Scientist: A phenylalanine juts from a hydrophobic patch on our target, a flavodoxin-like domain-containing protein, and a minibinder is modelled against it.

The target sequence is MKVKFIVHSWHHNNTLKVAKEMGTVVESSISSIKEIKVDELSNYELIGFGAGIDSGKHYKELLEFAKTLPVVENKKCFIFSTAGVYTYKKMIRDHKALNQILTEKGYQNIGDFSCLGFNTNVFLKYIGGINKTRPNQEDYNNAKDFIKSLVNA

The 87-residue starting binder is NDPDDGLNPAQQEARIQELIQQGLAVHRQIAEVDPDDEEEDAPEEVRQFVAQMKEAAGKNKKRLIKALKGYVAYKRKMLAKKIRAAQ

How do they meet?

Colleague: Binder helices 2 and 3 surround that phenylalanine, F123, and cover the target's V85, L124, Y126, I127 and I130. Acidic residues in helix 2 and the preceding loop face the target's basic helix, around R93. All structures and binding changes here are computed by a model, with nothing measured.

Scientist: With that design as the baseline, what does F49L do?

Colleague: It ranks about the same, so the baseline stays. In helix 2, F49 touches target V85, F123, L124 and I130, while leucine reaches only V85. The ring's broader reach appears dispensable.

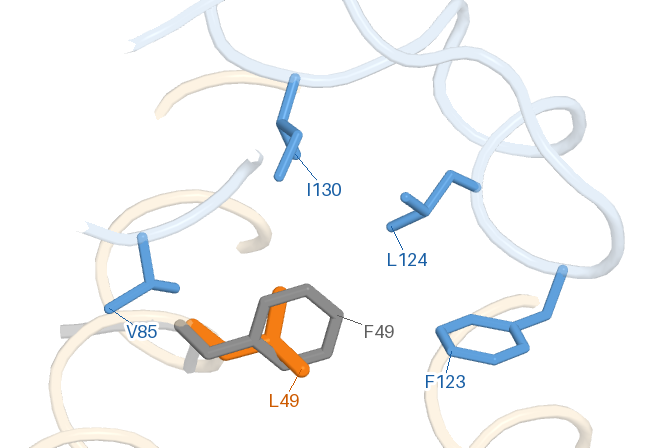
F49L beside target V85, F123, L124 and I130, with the old side chain gray, the new one orange and target residues blue. Throughout, dashed lines are the polar contacts of just the one model drawn; the discussion ignores those that don't recur across predictions.

Scientist: What about A56V+A57V+Y71A?

Colleague: That mutant ranks far worse and cannot be placed reliably on the target. In helix 2, A56 and A57 lie against target I127, while Y71 in helix 3 meets target F123. Branched valines may crowd the interface, or losing the ring may uncover it, but these effects cannot be separated.

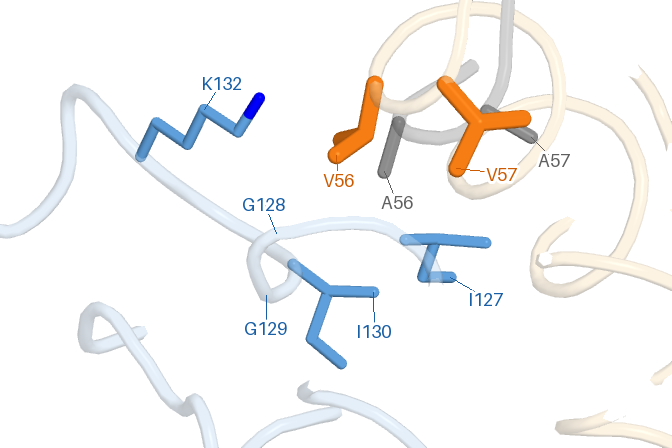
A56V and A57V laid onto the earlier pose, near target I127 and I130.

Scientist: And D37L, in the loop?

Colleague: It is predicted to improve binding and becomes the baseline. D37 has no stable partner, whereas leucine rests on target R93, plausibly along the arginine's hydrocarbon stem. Binder D36 also gains contact with target R93 and a salt bridge to target K96. Those gains seem to outweigh D41 losing its bridge to target R93 and E45 losing its contacts with target V85 and T87.

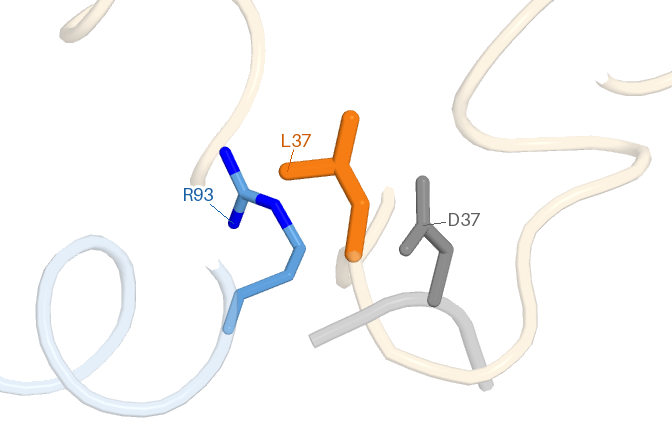
D37L beside target R93, with the old binder laid onto the new pose.

Scientist: How does M53W+A56M+A67F fare?

Colleague: It is computed to be highly unfavorable, with no dependable binding geometry. All three original binder residues touch target I127. Enlarging them together probably overfills the space around it.

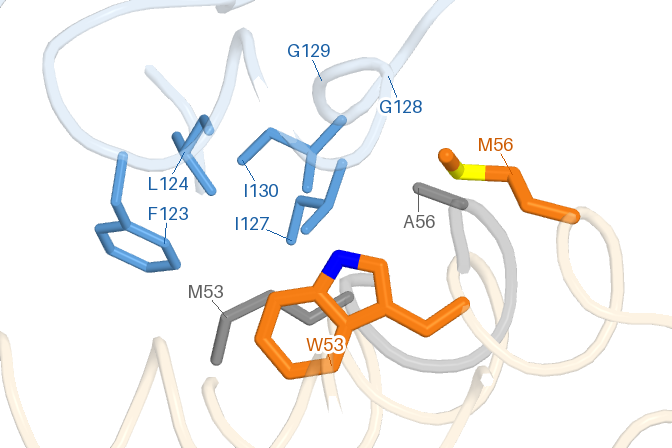
M53W and A56M near target F123, L124, I127 and I130.

Scientist: What happens with D34Y+A67L?

Colleague: Predicted affinity decreases sharply, and the binder's placement becomes uncertain. Loop residue D34 only grazes target R93, while A67 in helix 3 sits against target I127. Crowding by leucine is plausible, although the tyrosine could also contribute.

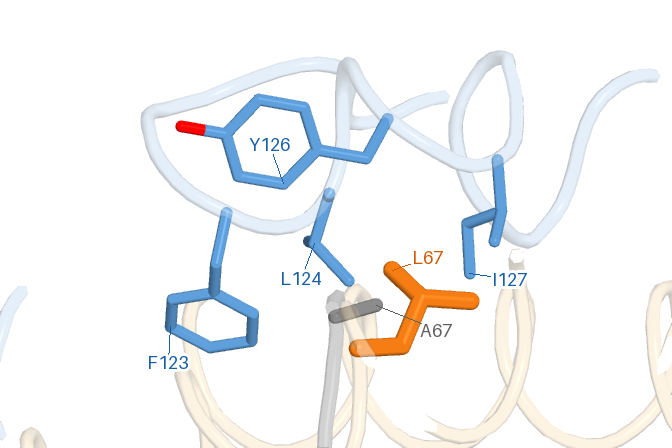
A67L laid onto the earlier pose, near target F123, L124, Y126 and I127.

Scientist: What does Q48S do in helix 2?

Colleague: It ranks worse. Glutamine lies against target V85, which the shorter serine hardly reaches. This suggests that the position needs enough length to cover the valine.

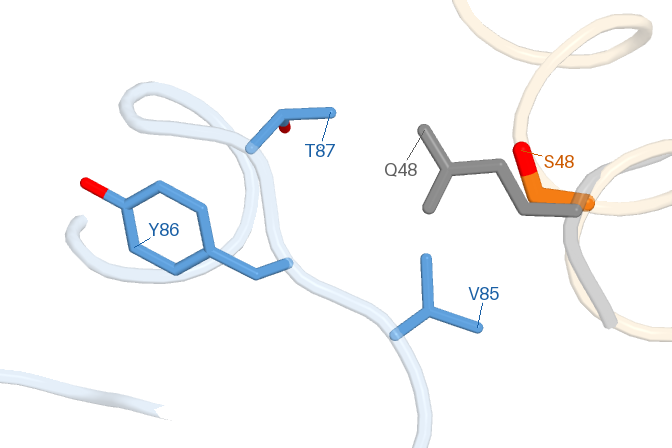
Q48S beside target V85, Y86 and T87.

Scientist: And D36W+Q48N+F49K?

Colleague: This mutant is predicted to impair binding severely, and no trustworthy pose emerges. It removes the acid paired with target K96, shortens the side chain over target V85, and puts a charge where F49 meets the hydrophobic patch. Burying lysine is usually costly, but any of the three could matter.

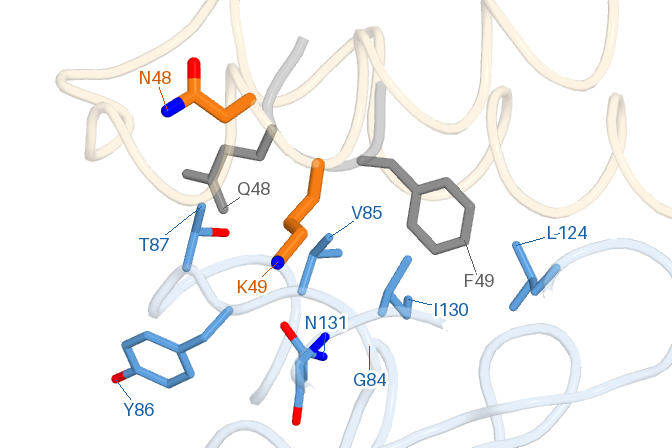
F49K and Q48N near target V85, Y86, L124 and I130.

Scientist: How about Q17E+Q52A?

Colleague: The pair is predicted to stabilize the complex, and both carry forward. Position 17 in helix 1 has no persistent target contact either way. In helix 2, alanine keeps Q52's contact with target I130 but gives up hydrogen bonds to target N131 and the G84 backbone. Perhaps those bonds scarcely repay stripping water from the amide, though neither substitution is tested alone.

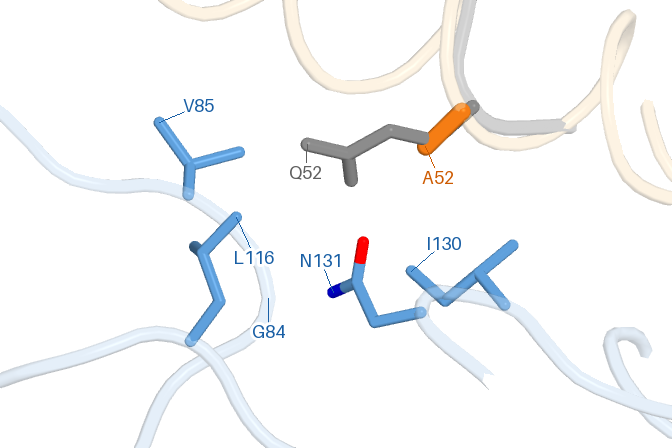
Q52A near target G84, I130 and N131.

Scientist: What comes of K66I+G70V in helix 3?

Colleague: It ranks far worse. Isoleucine still meets target Y126, and valine presses on target F123, which glycine only brushes. Despite some new contacts elsewhere, binder Y74 loses both its contact with that phenylalanine and its hydrogen bond to the target S55 backbone. The added bulk may displace a more useful neighbor.

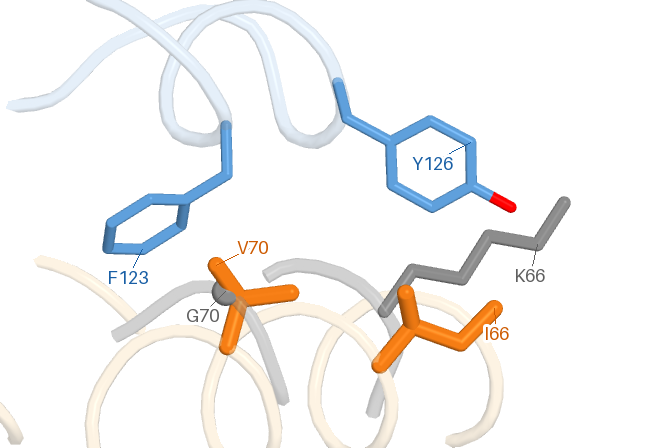
K66I and G70V beside target F123 and Y126.

Scientist: And E18S in helix 1?

Colleague: Predicted affinity is essentially unchanged, so E18 stays. Neither side chain engages the target consistently. A salt bridge appears between binder E40 and target K89, without evident benefit.

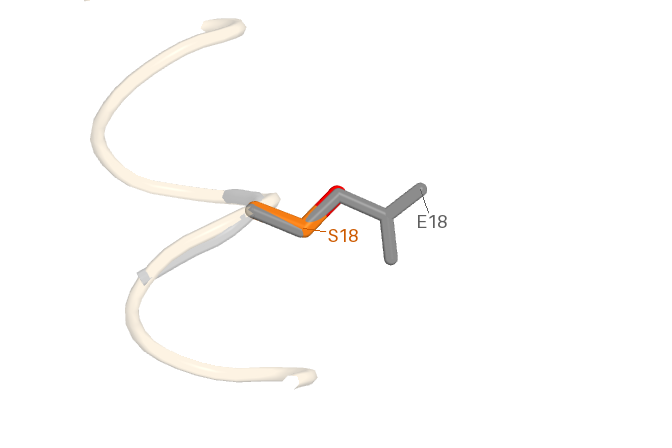
E18S, with no target residue close enough to draw.

Scientist: What does E45Q do?

Colleague: It is predicted to destabilize the complex greatly. Glutamine preserves this helix 2 position's contact with target K90 but loses the salt bridge to target R93. Other contacts shift too, with binder D41 trading its bridge to target K89 for a hydrogen bond to target T87. Since the size barely changes, the negative charge is probably what matters.

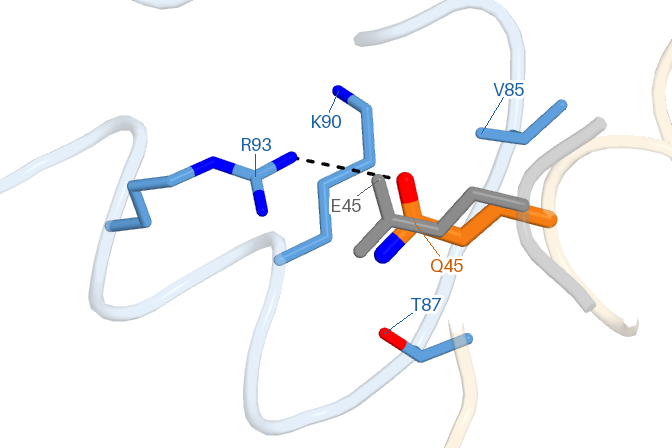
E45Q among target V85, T87, K90 and R93.

Scientist: How does L37D+M53L+R63L compare?

Colleague: It ranks far worse than the baseline. Restoring D37 removes leucine's contact with target R93, and binder D36 lets go of target R93 and K96. L53 keeps target I127 but loses L124, while position 63 moves from target Y126 to I127. The loop losses fit the earlier D37L result, though the other substitutions may share the cost.

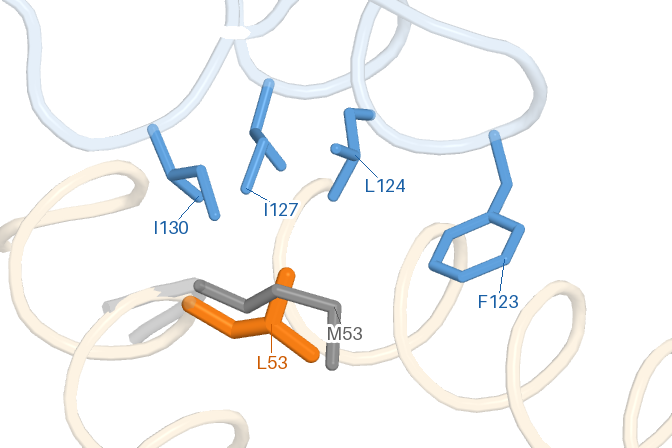
M53L near target F123, L124, I127 and I130.

Scientist: What about Q48L+F49M+R63K?

Colleague: Predicted affinity increases, and all three enter the baseline. L48 covers target V85, giving up the hydrogen bond that Q48 makes by this stage to the target Y86 backbone. M49 retains target V85 and I130 but releases F123 and L124, while binder M53 picks up that phenylalanine. K63, like arginine, lies against target Y126. A better hydrophobic fit is a reasonable inference, without credit to any single substitution.

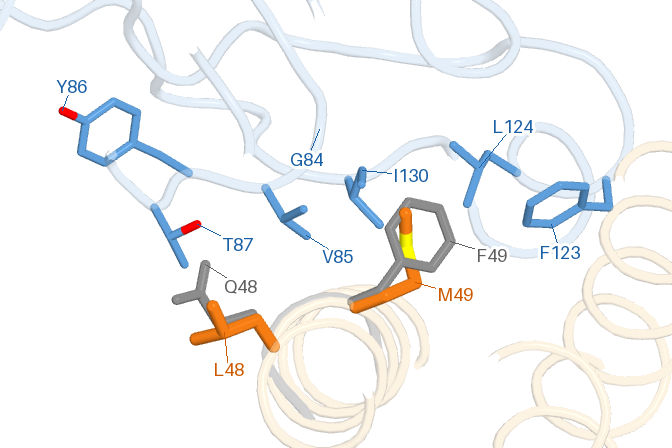
F49M and Q48L near target V85, Y86, F123, L124 and I130.

Scientist: And D36Q+D41W+A52L?

Colleague: The combination is computed to be strongly unfavorable. Q36 replaces the salt bridge to target K96 with a hydrogen bond, and W41 exchanges a bridge to target K89 for contact with R93. L52 still touches target I130, but binder Y74 loses a hydrogen bond to target S55. Removing two acids opposite a basic helix is a likely cost, though leucine's bulk may add to it.

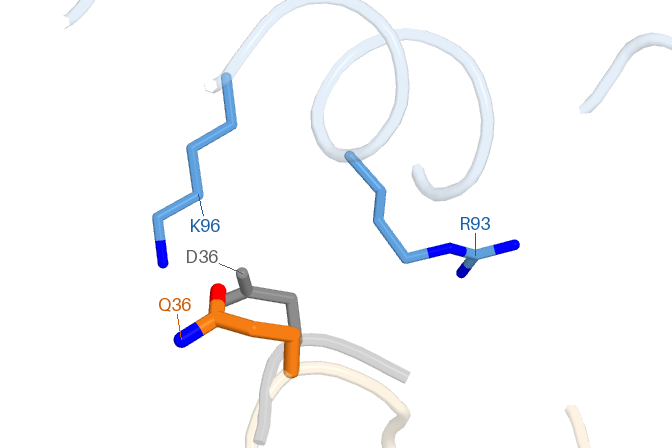
D36Q beside target R93 and K96.

Scientist: What happens with L48P?

Colleague: It ranks far worse, leaving no credible docked arrangement. Leucine covers target V85 from within helix 2. Proline lacks the backbone amide hydrogen that a helix needs, so it probably distorts this central part of the interface.

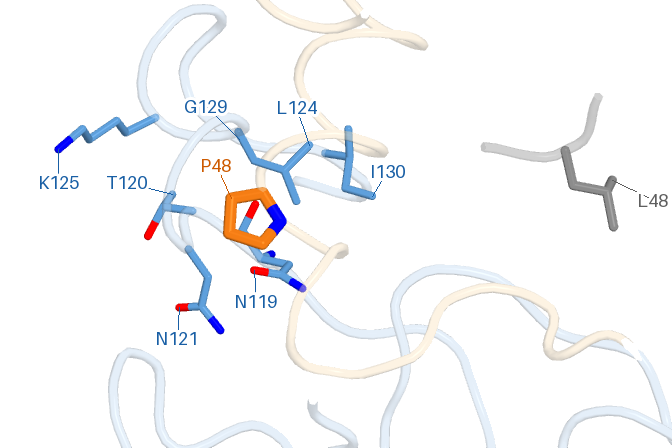
L48P laid onto the earlier pose, with target N119, L124 and I130 among the residues drawn.

Scientist: How about E38Y+L48W+A67Y?

Colleague: Predicted affinity decreases steeply, and the pose is unresolved. In the baseline, E38 pairs with target K89, L48 meets target V85, and A67 meets target I127. Lost charge and added bulk could both matter. Every mutant enlarging A67 fares badly, although each also carries other substitutions.

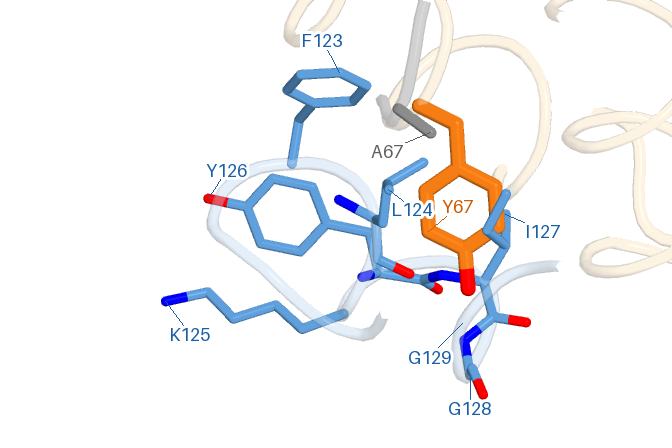
A67Y laid onto the earlier pose, near target F123, Y126 and I127.

Scientist: And L37F+L48P?

Colleague: This pair is predicted to impair binding greatly, again without a reliable placement. The leucines it replaces touch target R93 and V85, respectively. Proline alone has a similar effect, so this says little about phenylalanine in the loop.

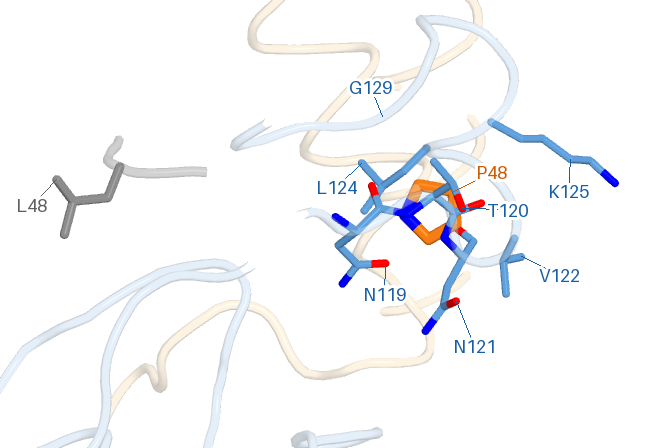
L48P from the double mutant laid onto the earlier pose, with target N119, V122 and L124 among the residues drawn.

Scientist: What does A56M+M78V do?

Colleague: It is computed to be unfavorable. M56 keeps target I127 and reaches G128, G129 and K132 on the target, but leaves I130. In helix 3, V78 loses methionine's contact with target S55. Either loss could be responsible, and the wider reach of M56 does not rescue the pair.

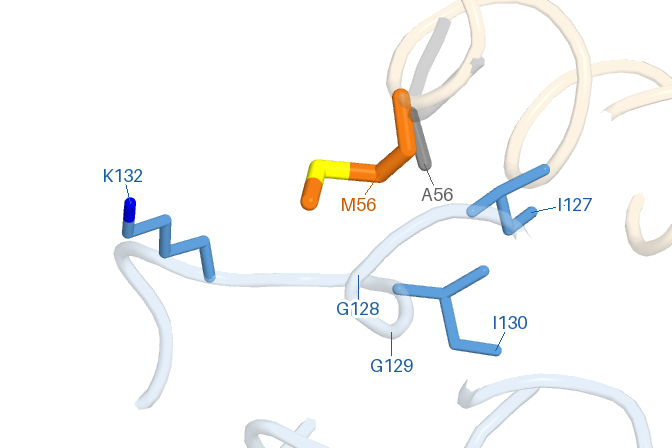
A56M near target I127, G128, G129, I130 and K132.

Scientist: How does K66Y+Y71W fare?

Colleague: It ranks about level with the baseline and is not kept. Y66 still meets target Y126, and W71 still meets target F123. These helix 3 positions seem to have room for larger rings, with no net gain when changed together.

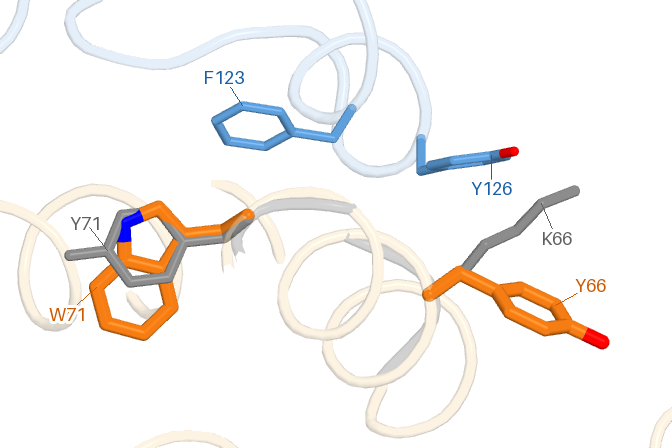
K66Y and Y71W beside target F123 and Y126.

Scientist: Which design ranks best overall?

Colleague: The one carrying Q17E+D37L+Q48L+F49M+Q52A+R63K. It ranks far better than the start, and its interface is predicted with confidence.

Its sequence is NDPDDGLNPAQQEARIEELIQQGLAVHRQIAEVDPDLEEEDAPEEVRLMVAAMKEAAGKNKKKLIKALKGYVAYKRKMLAKKIRAAQ

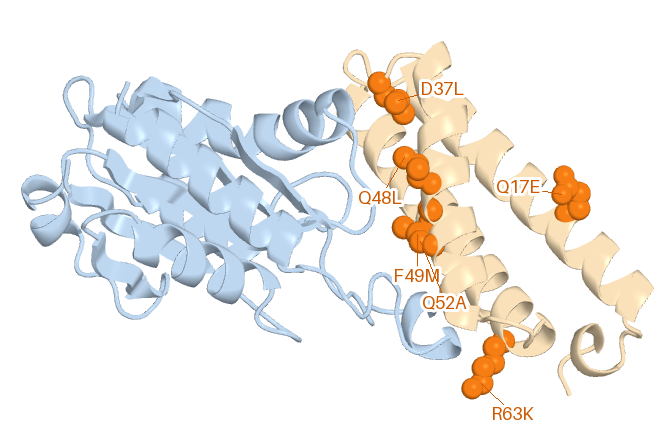
The final complex, with the target pale blue, the binder pale orange and side chains that differ from the start as orange spheres.

Scientist: So what does this target want from a binder?

Colleague: The predictions favor acids facing its basic helix. Binder E45, paired with target R93, has the clearest support, while D36 pairs with target K96, and E38 and D41 with target K89. Among these acids, leucine is preferred to aspartate at position 37, where it lies on target R93.

Across the hydrophobic patch, they favor medium-sized nonpolar side chains at binder positions 48, 49 and 53, covering target V85, F123, L124, I127 and I130. Position 49 need not be aromatic. Alanines at 52, 56, 57 and 67 appear to let the helices approach closely. In helix 3, K63 and K66 flank target Y126, Y71 and Y74 meet target F123, and Y74 and M78 reach target S55.

They disfavor neutralizing E45 and putting serine or proline at 48. More tentatively, because the evidence comes from combined substitutions, they also argue against a charge at 49, stripping the other interface acids, and enlarging those alanines or G70.